A helix faced with alanines gives a binder little to hold. Its methyl groups make a shallow, greasy surface, and the polar groups around it must be paid for the water they lose on burial. That was the problem posed by this site on the gamma subunit of Halomonas sarcosine oxidase, where such a helix lay beside a beta strand. All structures and binding effects described here were computed, and none was measured.

The target sequence: MAEGITTQARAIQVQACQQRQSALAGIETRTHPRVRISASQPSAMLSVQGVDDAAALASLGNHRALLWTGPARRMVVAEHESPQALAAALADLPEDVMVTDVSHAWCRLILEGSGAHELLQSGIGLDLSPAVWPVGHSTSTAFREVQVLLHATGPDRFDLYTFRSVALCLWQWLDDGAAGL

The starting 66-residue minibinder: SLSVSEDDLDPDKAEIFRPGGKKAKDFDAEDILDDPDLKARRIGDLWVLKFKDDGDTYKLVAPARQ

The binder laid a beta sheet across the target's Gln84, Ala87, Ala88 and Ala91, with lysines reaching to Asp92. Each trial was compared with the parent, the best design up to that point.

The first trial combined V48T and K59S. The binder's Val48 had packed against target Ala87 and Ala91, while Lys59 contacted Ala88, hydrogen-bonded to its backbone and formed a salt bridge with Asp92. Predicted affinity fell sharply, and no reliable pose emerged. Threonine probably brought a hydroxyl onto a nonpolar patch, and serine lacked lysine's reach and charge, but either could have been responsible.

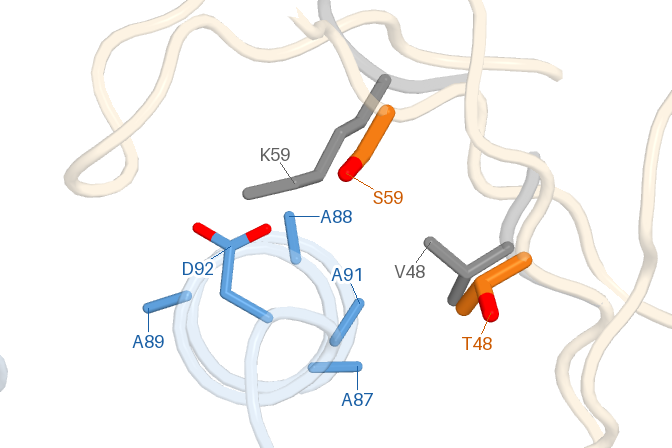
V48T and K59S near target Ala87, Ala88, Ala91 and Asp92, with old side chains gray, new ones orange and target residues blue. Dashes in these pictures mark polar contacts in a single prediction; the text follows the consensus of the predictions, so the two can differ.

Next came D26G, at a loop position without lasting target contact, and L46F, whose leucine had touched only target Gln84. The pair was predicted to improve binding and became the parent. The pose shifted, and Phe46 lay against the target's Pro83, Ala87, Val99, Asp101 and its own Leu46. Binder Asp45 gained a backbone hydrogen bond to target Val99, and Lys13 and Glu15 bonded to Gln84 and Ser82, although binder Ile43 lost its alanine contacts. A broad ring spanning helix and strand was the likeliest explanation, though it was not tested alone.

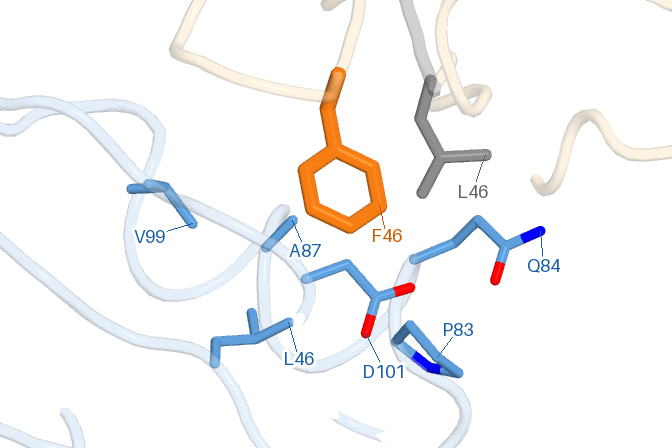
L46F among target Leu46, Pro83, Gln84, Ala87, Val99 and Asp101.

F17E and I43V followed. Binder Phe17 had covered target Gln84, Ala85 and Ala88, and Ile43 rested on Val99. This combination was computed to be strongly unfavorable, leaving the binder without a dependable placement. A carboxylate would be a poor cover for alanines, and valine may have shortened the reach toward the strand.

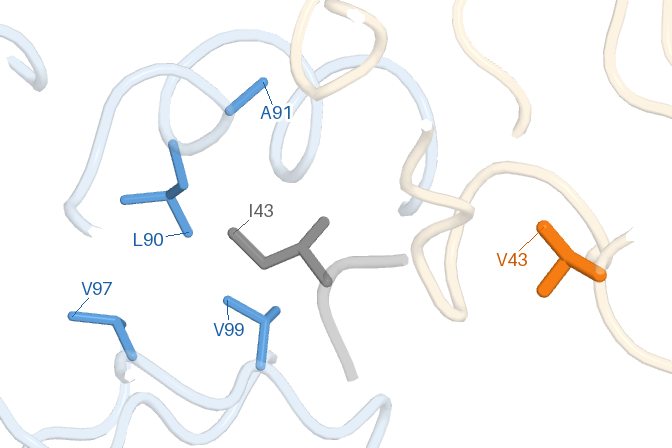
I43V laid onto the parent's pose, near target Leu90, Ala91, Val97 and Val99.

Another trial paired I43M, at that same Val99 contact, with F46E, replacing the ring between the target's helix and strand. The replacements were predicted to be very damaging, and no credible complex formed. Glutamate would plausibly have buried a charge among nonpolar groups and near target Asp101, so methionine could not be judged separately.

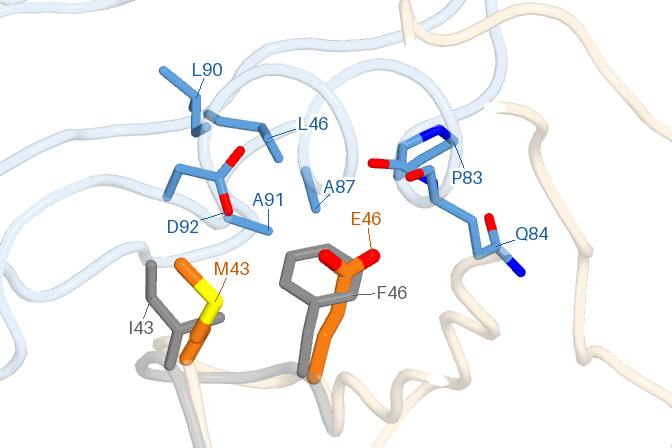
F46E and I43M on the parent's pose, beside target Leu46, Pro83, Ala87 and Leu90.

I43L changed the branching of the side chain on target Val99, while Q66N altered the binder's C-terminal residue, which had no stable contact. Predicted affinity rose, and both were kept. Leu43 retained Val99 and added target Leu90, while Asn66 stayed unengaged. Branching one carbon farther from the backbone may have let leucine reach deeper beside the helix.

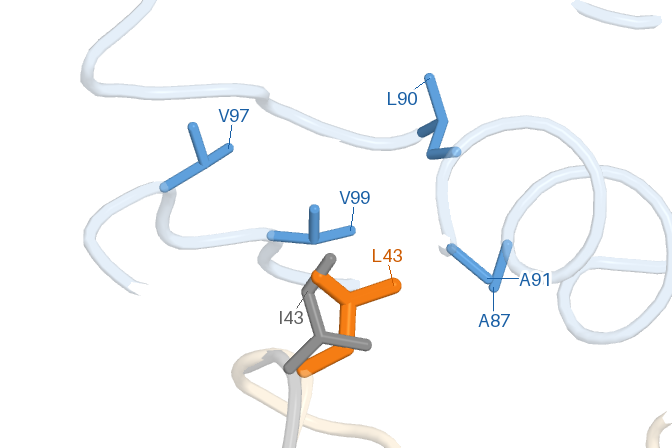
I43L with target Ala87, Leu90, Ala91, Val97 and Val99.

L43V and F46A then shrank both the binder's contact with Leu90 and Val99 and its ring over Pro83 and Ala87. Together they were predicted to impair binding severely. Ala46 made no lasting contact, and Val43 touched Ala87, Ala91 and Val99 but missed Leu90. The hydrogen bonds from binder Lys13, Glu15 and Asp45 gained earlier were lost, suggesting that hydrophobic bulk had supported that arrangement.

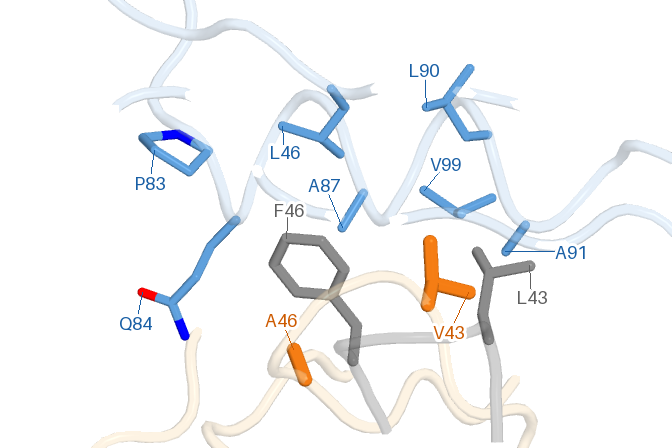
L43V and F46A near target Pro83, Ala87, Leu90 and Val99.

With F17L and F46P, the binder exchanged both its ring on Gln84, Ala85 and Ala88 and its ring between helix and strand. Predicted affinity plunged, with no trustworthy pose. Both replacements offered less surface, and proline, lacking a backbone NH, may also have distorted the binder's sheet.

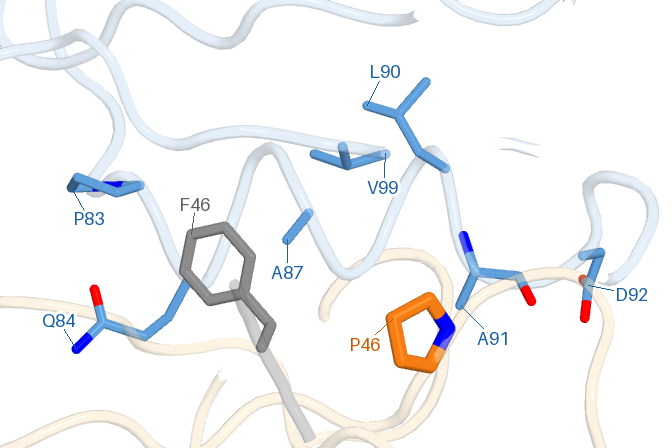
F46P placed on the parent's pose, near target Pro83, Gln84, Ala87 and Val99.

E15A and R41Q addressed polar contacts. Binder Glu15 had hydrogen-bonded to target Ser82 and packed against Gln84, and Arg41 had bonded to the backbone of Ala91, Leu93 and Pro94. The pair was predicted to be tolerated, with essentially no change, so the parent stayed. Ala15 still touched Gln84, while Gln41 only grazed Ala91. The binder's Lys50 lost its salt bridge, and Leu43 gained contact with Ala91. The missing hydrogen bonds may have been worth little because water could replace them.

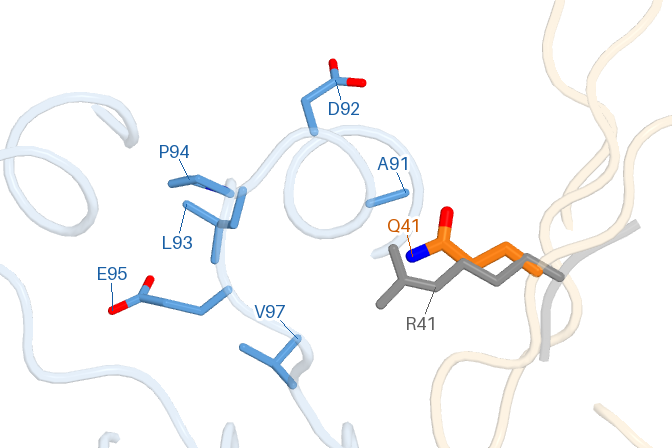
R41Q beside target Ala91, Leu93, Pro94 and Val97.

The same Ser82 and backbone contacts were at stake in E15N and R41F. These replacements were computed to be highly unfavorable, and the pose became uncertain. Since neither original side chain had seemed essential, the newcomers were the more likely problem. A rigid ring may have crowded the target's backbone carbonyls, or asparagine may have suited the binder's strand poorly.

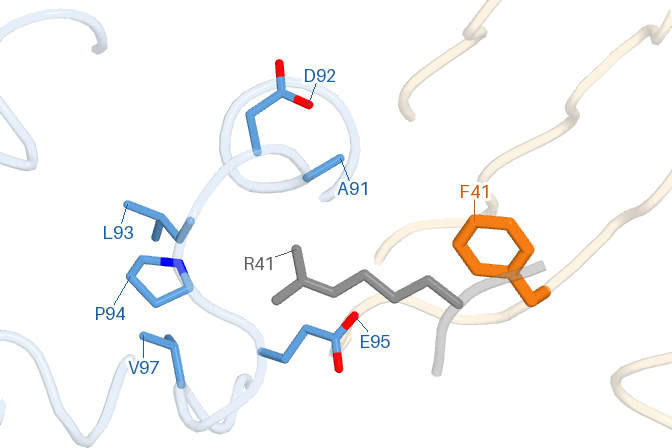
R41F overlaid on the parent's pose, near target Ala91, Leu93, Pro94 and Glu95.

E15S and F17L changed two binder neighbors that shared target Gln84, one also reaching Ser82 and the other Ala85 and Ala88. A steep fall in predicted affinity came with no convincing pose. Because alanine had been accommodated at position 15, suspicion fell mainly on the loss of Phe17's flat face.

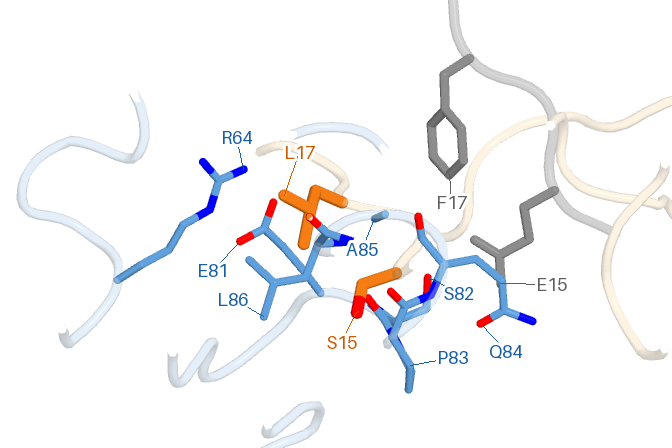
E15S and F17L on the parent's pose, with target Ser82, Gln84 and Ala85.

K50L and K59F replaced both binder lysines paired with target Asp92; Lys59 had also touched Ala91 and the Ala88 backbone. The change was predicted to be very harmful. Neither new residue held a contact, and binder Val48 lost Ala91. Hydrophobic groups presumably could not compensate for leaving the aspartate without a partner.

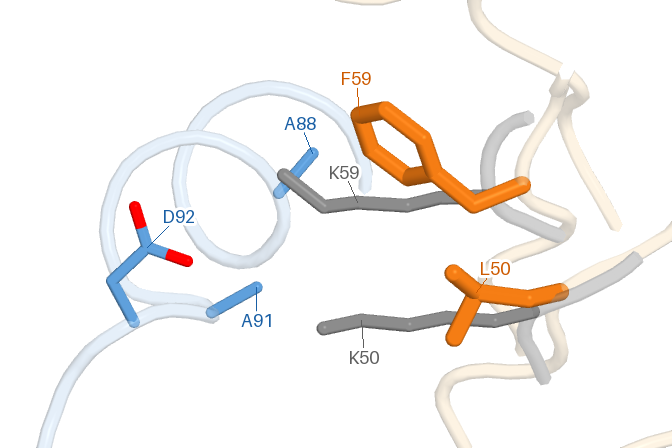
K50L and K59F near target Ala88, Ala91 and Asp92.

D45H came with F46L. Binder Asp45 had packed on target Thr100 and bonded to the backbone of Val99 and Asp101, next to Phe46's broad contact patch. Binding was predicted to be greatly impaired. His45 merely brushed Asp101, Leu46 of the binder skimmed Pro83 and Ala87, and Leu43 lost target Leu90. Binder Gly44 took over the Val99 backbone bond, suggesting that the loop had slipped along the target's strand.

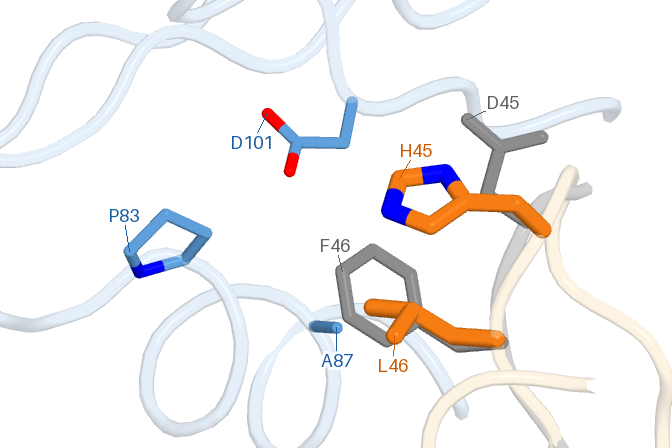
D45H and F46L near target Pro83, Ala87 and Asp101, with the parent laid onto the new pose.

L9V, G20D and L38A all altered binder loop residues that had no persistent target contact. The trio was predicted to be advantageous and was carried forward. The new residues also stayed off the target, and the only gain was binder Lys59 packing on Ala88. The contacts did not explain the result.

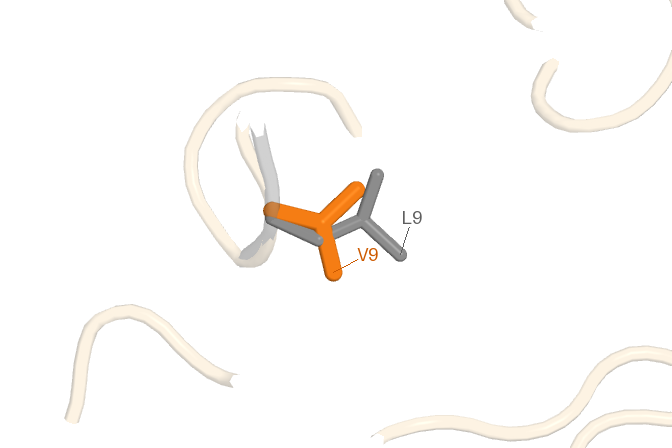
L9V, with no target residue close enough to be drawn.

F17L was tried with K59E, altering the binder's cover over Gln84, Ala85 and Ala88 and its lysine on Ala88, Ala91 and Asp92. Predicted affinity dropped heavily, and no pose could be trusted. Glutamate would likely have repelled target Asp92, compounding any cost of the missing ring.

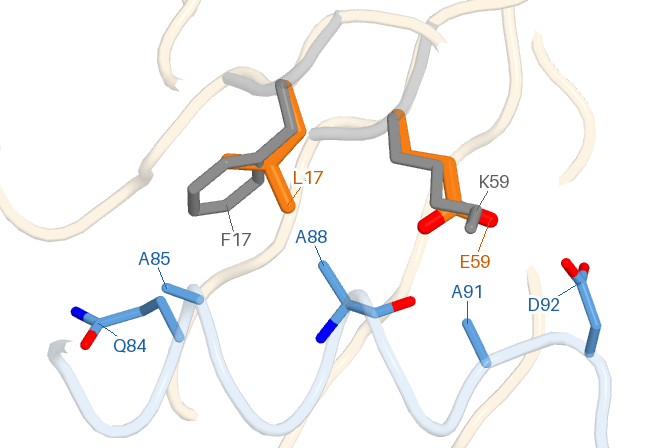
F17L and K59E set on the parent's pose, near target Gln84, Ala85, Ala88 and Asp92.

E15Q and D45K removed two binder carboxylates, one at target Ser82 and Gln84, the other along Val99 to Asp101. They were predicted to be harmful, though less drastically, and were dropped. Gln15 hydrogen-bonded to Gln84, but Lys45 had no lasting contact, and Phe46 lost the target's Leu46 and Val99. Gly44 again took the backbone bond, hinting that Asp45 had held the loop and its neighboring ring in place.

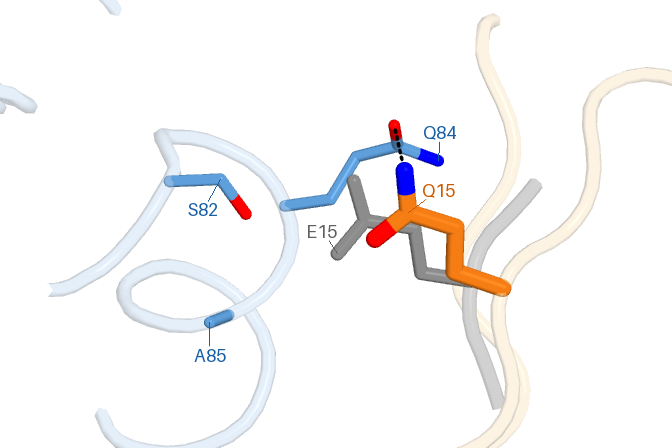
E15Q beside target Ser82, Gln84 and Ala85.

The best design overall carried L9V, G20D, D26G, L38A, I43L, L46F and Q66N. It had a confidently modelled interface and far higher predicted affinity than the start.

Its sequence: SLSVSEDDVDPDKAEIFRPDGKKAKGFDAEDILDDPDAKARRLGDFWVLKFKDDGDTYKLVAPARN

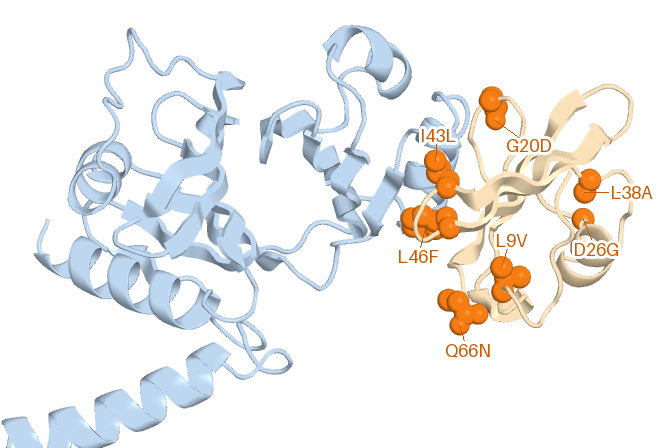
The final complex, with the target pale blue, the binder pale orange and side chains that differ from the start as orange spheres.

For this target, the predictions favored hydrophobic bulk between helix and strand: phenylalanine at binder position 46 over Pro83, Ala87 and Val99, and leucine at 43 against Leu90. They favored keeping Asp45 along the target's strand, Phe17 and Val48 over the helix alanines, and lysines facing Asp92, especially Lys59. Binder positions 15 and 41 could give up their hydrogen bonds, but did not accept every substitute. The predictions argued against shrinking or charging the hydrophobic contacts, putting proline in the sheet, and facing Asp92 with acidic or greasy side chains. Because replacements always came in groups, each of these preferences remained an inference.